Nanobody recognition of a bacterial nitrite reductase small subunit

The target is the small subunit of a bacterial nitrite reductase (NAD(P)H): MSWTPVCAYAAIPPERGVCALVGDRQVALFRTYEGHVHALDNLDPFSGAYVLSRGIVGTRKGEPTVASPLHKQVFSLVSGTCLDEEAVQVPVYAVRVAGGRVEVSV

The starting binder is a nanobody (VHH): EVQLVESGGGLVQPGGSLTLSCAASGSISSIRNMAWYRQAPGKKRELVAGISRSGKTAYMDSVKGRFTISRDNAKNSVYLQMNSLRAEDTAVYYCAANKSRFSPGGYWGQGTLVTVSS

The predicted pose of the binder on its target:
């Protein structure tokens, strides 16, 4: 498994997202209020825009989520599934925190 | 680890049809949703169609009624039947697969080119 360091953990504000380029993929990284880090593809599949990192982090039925800034569709940060459209799912990338750094495997 | 291999792209006249195929291999037991995306020159990658493990489907508006996504779970394959093709459907088409919510990660194929030109 190949891990790519992308940023310091502290560089991701709680309840916020940042975007990182990992290889040829734009990865949206989110830090929840609880401190967990999640990684999704940055592409909003409904708009075709690379904007999910600018989305609103939240919770639905105990599951961490992000709502797209353009179309308001809500995606699970765990599975990448759109909660409003089951057949739509964005890629979820493996993420870990090692030595204060966020690392992603794409 | 999952590998995705697309096939079926090519040159076709407007109004024609193509079927794209995507075969998944490797650690495929955790794959949940599969999808087709496309990227035209100078454009952003966009979702074309998605399909859940249970067979529910979603399509972008511009392809509804023309494209059909289907899935063969026994062959770990997803298909995109493209009918009534238009010049604006010209793009590299990518297969995507997502794992279950308990197995993070997502996978993309290398893409197959579809050109719609008279």
């Amino acid at each position: 498994m190949s891990w790519t360091p992308v940023c310091a953990y502290a560089a991701i504000p709680p309840e916020r997202g940042v975007c990182a380029l990992v290889g040829d993929r734009q990865v949206a990284l989110f830090r929840t209020y609880e401190g967990h880090v999640h990684a999704l593809d940055n592409l909003d599949p409904f708009s075709g825009a690379y904007v999910l990192s600018r989305g609103i982090v939240g919770t639905r039925k105990g599951e961490p989520t992000v709502a797209s800034p353009l179309h308001k569709q809500v995606f699970s940060l765990v599975s990448g599934t759109c909660l409003d459209e089951e057949a739509v799912q964005v890629p979820v990338y493996a993420v870990r925190v090692a030595g204060g750094r966020v690392e992603v495997s794409v | 680890e999952v590998q995705l291999v697309e096939s079926g792209g090519g040159l076709v006249q407007p109004g024609g049809s193509l079927t794209l195929s995507c075969a998944a291999s490797g650690s495929i037991s955790s794959i949940r949703n599969m999808a087709w995306y496309r990227q035209a020159p100078g454009k952003k990658r966009e979702l074309v169609a998605g399909i859940s493990r249970s067979g529910k489907t979603a399509y972008m508006d511009s392809v509804k009624g023309r494209f059909t996504i289907s899935r063969d779970n026994a062959k770990n394959s997803v298909y995109l039947q493209m009918n009534s093709l238009r010049a604006e459907d010209t793009a590299v088409y990518y297969c995507a697969a997502n794992k279950s919510r308990f197995s993070p990660g997502g996978y993309w194929g290398q893409g197959t080119l579809v050109t719609v030109s008279s």

The site consists mostly of target loops: Thr81, Cys82 and the stretch from Glu86 to Tyr93, together with Leu43, Pro45, Phe46 and Tyr50. Strand residues Arg25 and Gln26 complete it. All structures and effects described here are computed predictions, not measurements. Numbering is sequential along each chain and follows no antibody scheme. Every change is made in the binder, and each design is compared with the parent sequence, the best up to that point.

1. The CDR2 change p.Ala58Phe is predicted to strengthen binding. The starting nanobody cannot be placed reliably, whereas Phe58 now rests against target Phe46, Glu85 and Val88. An aromatic ring plausibly covers nonpolar surface that a methyl group cannot reach. This design becomes the parent sequence.

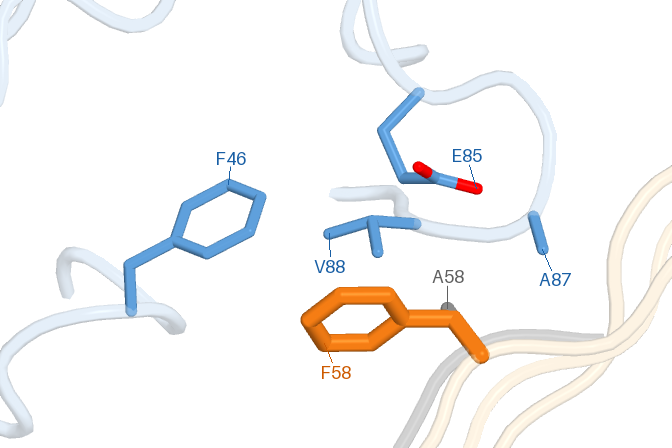
The change p.Ala58Phe, with the old side chain in gray, the new in orange, and target Phe46, Glu85, Ala87 and Val88 in blue. Here and below, any dashes link polar atoms that lie close in one sampled model; the description keeps to bonds found in a majority of the models.

2. With p.Asn98Phe and p.Gly106Arg in CDR3, predicted affinity increases greatly. Asn98 hydrogen-bonds to target Gln89 and the backbone of Ser79 and Val90; Phe98 instead lies across target Gln89, Val90 and Pro91. Arg106 trades glycine's backbone bond with target Val92 for contact with Pro91. Binder Asn33 and Lys99 gain hydrogen bonds, while Tyr37 loses one and Trp108 leaves target Pro91. Nonpolar burial may outweigh the lost bonds, although neither change is isolated. Both are carried forward.

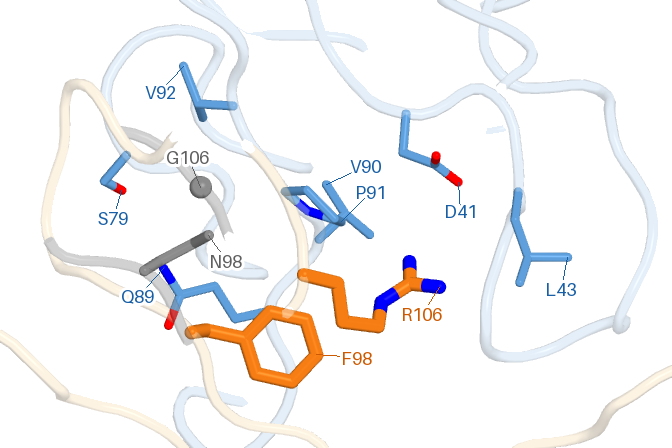
The changes p.Asn98Phe and p.Gly106Arg, with target Ser79 and Gln89 through Val92.

3. Combining p.Phe98Arg and p.Arg106Glu is predicted to weaken binding sharply. Arg98 still meets target Gln89 and Pro91 but loses Val90, and Glu106 keeps the Pro91 contact. Binder Leu47 and Met60 come away from target Val88 and Phe46, respectively. A charged group probably suits this patch less well than a ring, but either change could contribute.

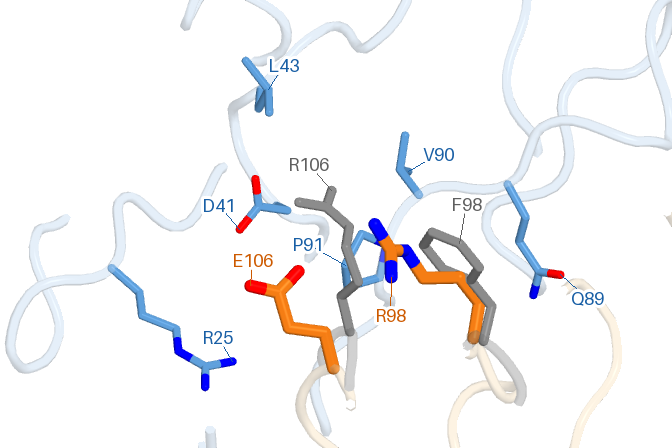
The changes p.Phe98Arg and p.Arg106Glu, with target Arg25, Gln89, Val90 and Pro91.

4. For p.Thr57Val, p.Ser100Gly, p.Phe102Tyr and p.Gly105Asp together, predicted affinity is much lower. All four positions only graze the target beforehand, and Tyr102 and Asp105 keep no consistent contact. The nanobody shifts, and its Asn33 hydrogen-bonds to target Gln89 in place of the Ala87 backbone. These peripheral contacts do not single out a cause.

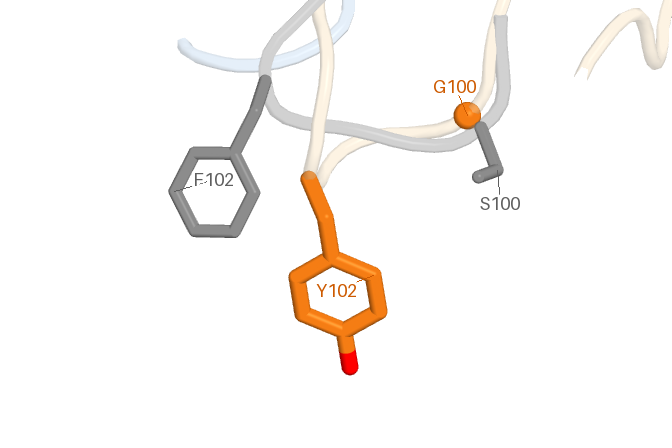
The changes p.Phe102Tyr and p.Ser100Gly, with the earlier binder overlaid on the new pose and no target residue near enough to draw.

5. With p.Thr57Ile, predicted affinity is essentially unchanged. Thr57 brushes target Ala87, and isoleucine also brushes Glu85, while binder Met60 loses contact with target Phe46. This CDR2 side chain appears too peripheral for extra hydrophobicity to matter, and the change is not kept.

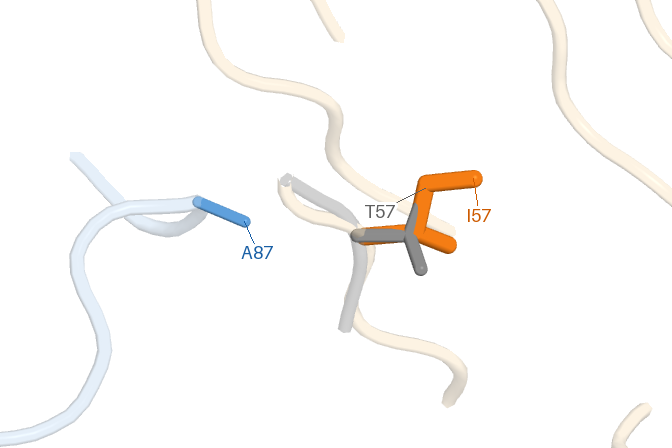
The change p.Thr57Ile beside target Ala87.

6. Predicted affinity decreases steeply with p.Asn33Val and p.Lys56Asn. In the parent sequence, Asn33 of CDR1 hydrogen-bonds to the backbone of target Glu86 and Ala87, and Lys56 of CDR2 lies against Glu86. The new design has no reliable placement. Losing the amide, the positive charge beside an acid, or both may be responsible.

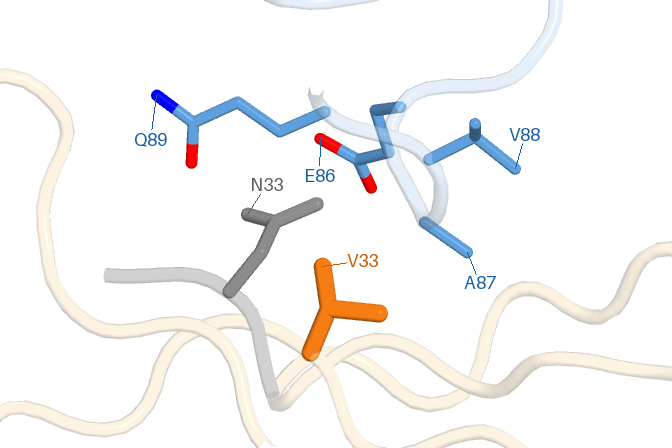
The change p.Asn33Val, with target Glu86 through Gln89.

7. The change p.Ile51Phe is predicted to weaken binding greatly. Ile51, in CDR2, only skims target Ala87, yet with phenylalanine the model finds no convincing complex. Target contacts do not explain this; the larger ring may disturb the nanobody's own packing.

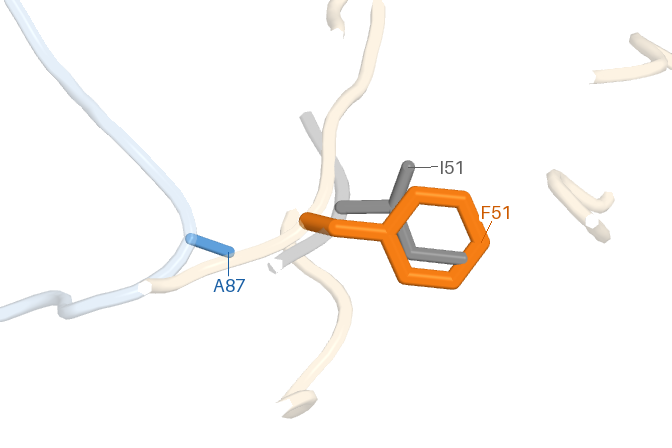
The change p.Ile51Phe, overlaid on the earlier pose near target Ala87.

8. With p.Asn33Pro, predicted affinity is far lower. Proline touches target Glu86 and Ala87 but cannot donate hydrogen bonds to their backbone as asparagine can. The nanobody moves: its Arg53 gains a salt bridge to target Glu86, but Ser52 and Ser54 lose their bonds to that residue, and Leu47 leaves target Pro45. Proline's rigidity may force a rearrangement that the new ion pair cannot repay.

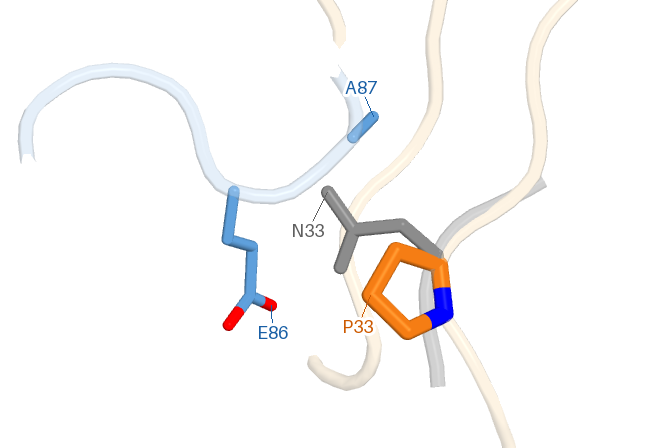
The change p.Asn33Pro near target Glu86 and Ala87, with the earlier binder overlaid on the new pose.

9. Together, p.Ile31Phe, p.Ser54Gly, p.Phe98Arg and p.Arg106Gly are predicted to weaken binding substantially. In a shifted pose, Arg98 bonds to the backbone of target Ser79, abandoning the surface that phenylalanine covers. Binder positions 52 and 54 lose their bonds to target Glu86, Gly106 only grazes target Pro91 and Val92, and position 31 still has no lasting contact. The lost ring packing and serine bonds are the likeliest causes.

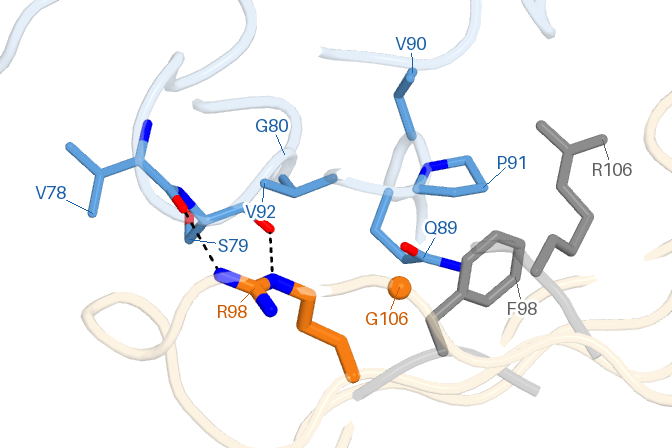
The changes p.Phe98Arg and p.Arg106Gly, with target Ser79 and Gln89 through Val92.

10. With p.Asn33Val, p.Phe102Lys, p.Gly105Ala and p.Arg106Gly, predicted affinity increases. Val33 replaces asparagine's hydrogen bonds with packing against target Ala87 and Gln89. Ala105, where glycine makes only glancing contact, pairs backbone to backbone with target Val92 and leans on Tyr93. Lys102 and Gly106 have no regular partner. As the pose adjusts, binder Arg32 meets target Thr81 and hydrogen-bonds to Gln89 and the Glu86 backbone, while binder Leu47, Phe58 and Met60 give up some packing. Valine is thus acceptable at position 33 in this setting, perhaps because Arg32 takes over the polar role. No single change can be credited, and all four enter the parent sequence.

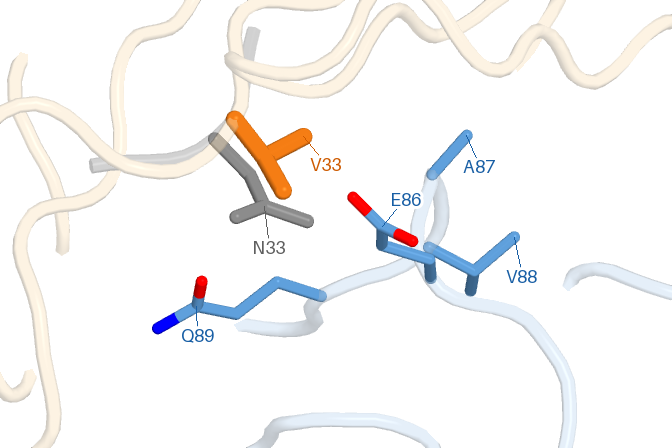
The change p.Asn33Val beside target Glu86, Ala87, Val88 and Gln89.

11. Predicted affinity decreases sharply with p.Phe98Gln. The ring spanning target Gln89, Val90 and Pro91 gives way to a flexible amide, and no dependable pose remains. This isolated change suggests that the interface relies heavily on the ring's packing.

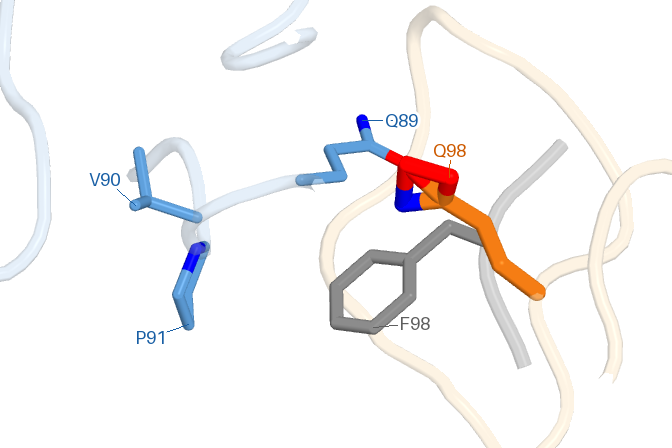
The change p.Phe98Gln, with target Gln89, Val90 and Pro91.

12. The CDR3 change p.Arg101Asn is predicted to weaken binding severely. Arg101 has no persistent target partner, yet the design cannot be placed reliably without it. The contacts offer no explanation, though loop shape or longer-range electrostatics could be involved.

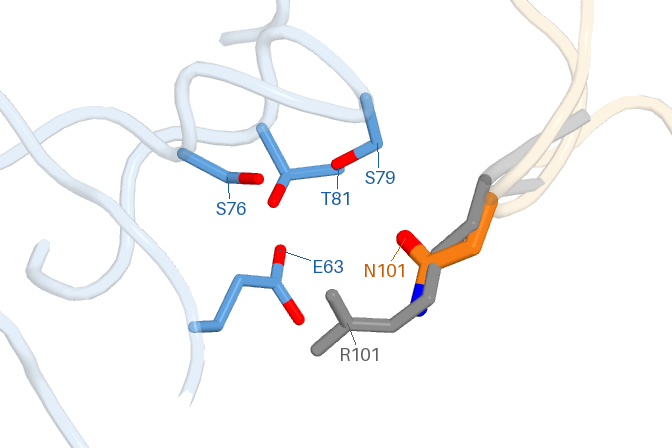
The change p.Arg101Asn, overlaid on the earlier pose with target Glu63, Ser76, Ser79 and Thr81.

13. For p.Ser100Met, predicted affinity is much lower. Ser100 lightly touches target Gln89, and methionine leaves the arrangement of the complex uncertain. A long side chain may fit poorly at this point in CDR3.

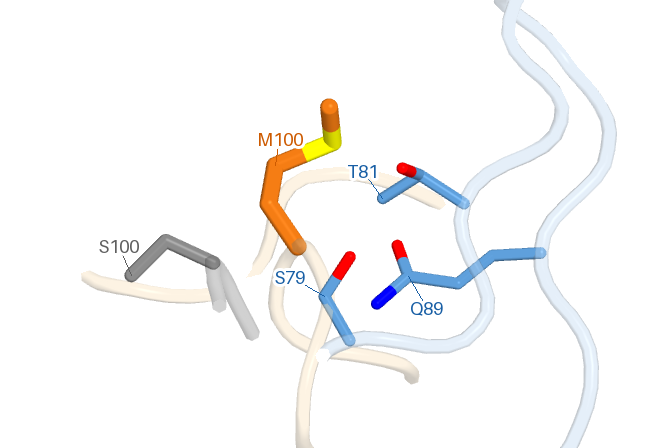
The change p.Ser100Met, overlaid on the earlier pose with target Ser79, Thr81 and Gln89.

14. With p.Ala105Trp, predicted affinity decreases greatly. Ala105 sits against target Tyr93 while its backbone bonds to Val92; the tryptophan design has no credible pose. Backbone pairing requires close approach, which a bulky indole probably obstructs.

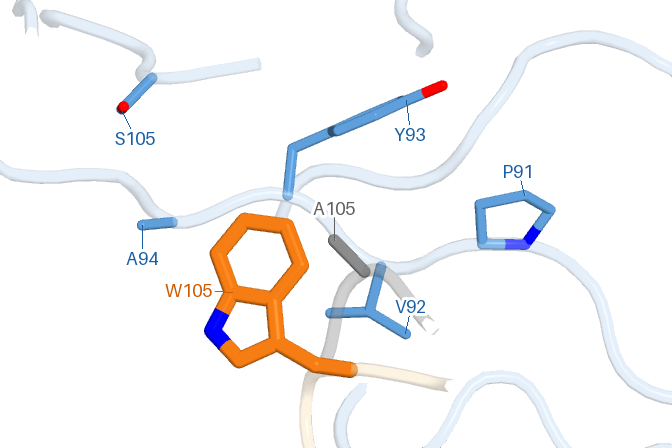
The change p.Ala105Trp, with target Pro91 through Ala94.

15. Pairing p.Phe98Met with p.Arg101Lys is predicted to weaken binding considerably. Methionine keeps a nonpolar group at the position facing target Val90 and Pro91, and lysine keeps the charge at a position without regular contacts, yet no reliable complex emerges. Side-chain shape may matter at either position.

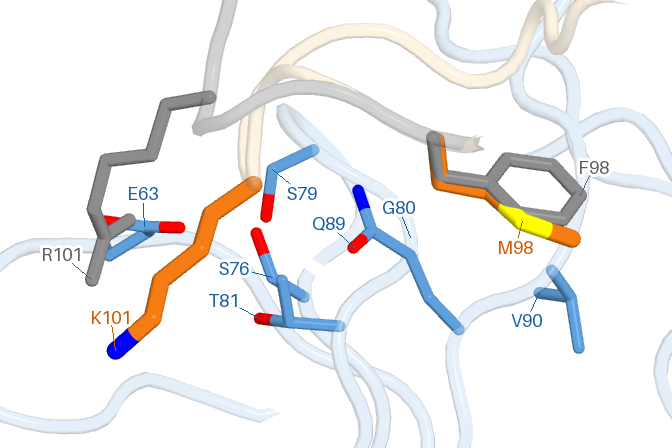
The changes p.Phe98Met and p.Arg101Lys, overlaid on the earlier pose with target Glu63, Ser79, Gln89 and Val90.

16. Predicted affinity is far lower with p.Ser52Arg and p.Arg101His. Ser52 both touches and hydrogen-bonds to target Glu86, and the new design lacks a trustworthy placement. Arginine may be too long here despite its complementary charge, but replacing binder Arg101 could itself account for the result.

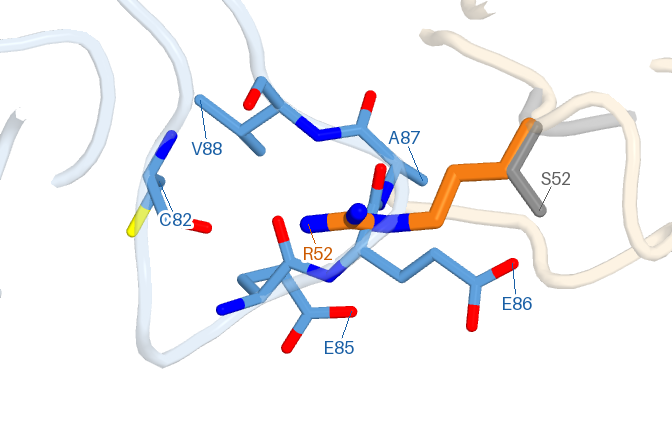
The change p.Ser52Arg, overlaid on the earlier pose with target Cys82 and Glu85 through Val88.

17. The change p.Phe98Leu is predicted to weaken binding greatly. The nanobody adopts a different pose, with Leu98 against target Phe46 instead of Gln89, Val90 and Pro91. Hydrophobicity alone seems insufficient; a broad, flat ring probably holds this stretch better than a branched chain.

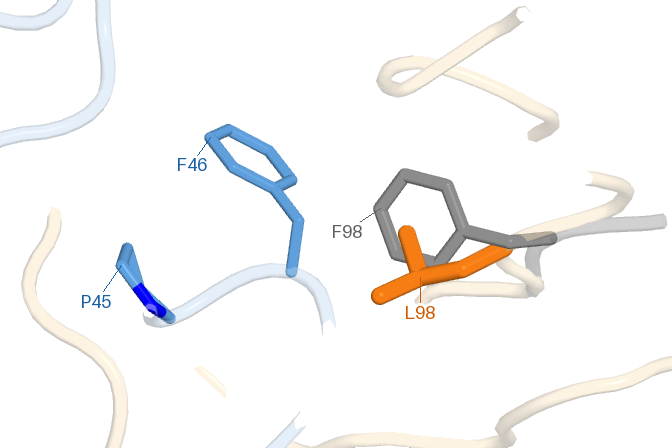
The change p.Phe98Leu near target Pro45 and Phe46, with the earlier binder overlaid on the new pose.

18. With p.Ser52Asn, p.Ser54Gly, p.Ser100Val and p.Arg101Tyr, predicted affinity decreases steeply. Both hydroxyls that bond to target Glu86 disappear, two CDR3 residues with little direct contact are replaced, and the model cannot settle on a pose. Damage in either loop could be responsible.

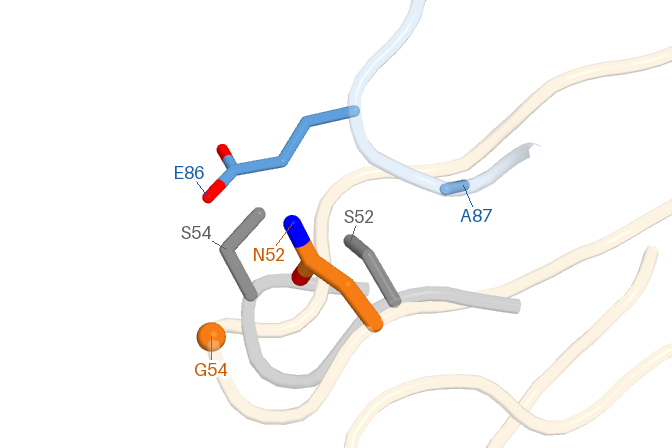
The changes p.Ser52Asn and p.Ser54Gly beside target Glu86 and Ala87.

Design 10 is the best overall, with much higher predicted affinity than the starting nanobody. It carries p.Asn33Val, p.Ala58Phe, p.Asn98Phe, p.Phe102Lys and p.Gly105Ala, with position 106 back to glycine.

Its sequence is: EVQLVESGGGLVQPGGSLTLSCAASGSISSIRVMAWYRQAPGKKRELVAGISRSGKTFYMDSVKGRFTISRDNAKNSVYLQMNSLRAEDTAVYYCAAFKSRKSPAGYWGQGTLVTVSS

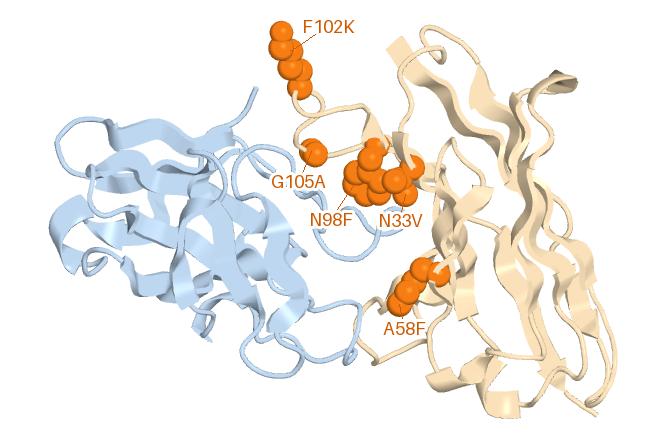
The final complex, with the target in pale blue, the binder in pale orange and side chains that differ from the start as orange spheres.

For this target, the predictions favor two aromatic anchors on the binder: Phe58 against target Phe46 and Val88, and Phe98 across target Gln89, Val90 and Pro91. Around target Glu86, the preferred design places the small hydroxyls of Ser52 and Ser54, the positive Lys56, and Arg32, which reaches the backbone while neighboring Val33 supplies compact nonpolar packing. A small residue at binder position 105 appears to let it and Pro104 pair with the backbone of target Val92. Framework residues Lys44, Arg45 and Leu47 extend the interface to target Tyr50, Arg25 and Pro45.

The predictions disfavor polar or aliphatic replacements for binder Phe98, proline at position 33, and added bulk at positions 51, 100 and 105. They also favor keeping Arg101, which shows that a residue with little visible contact is not necessarily free to change.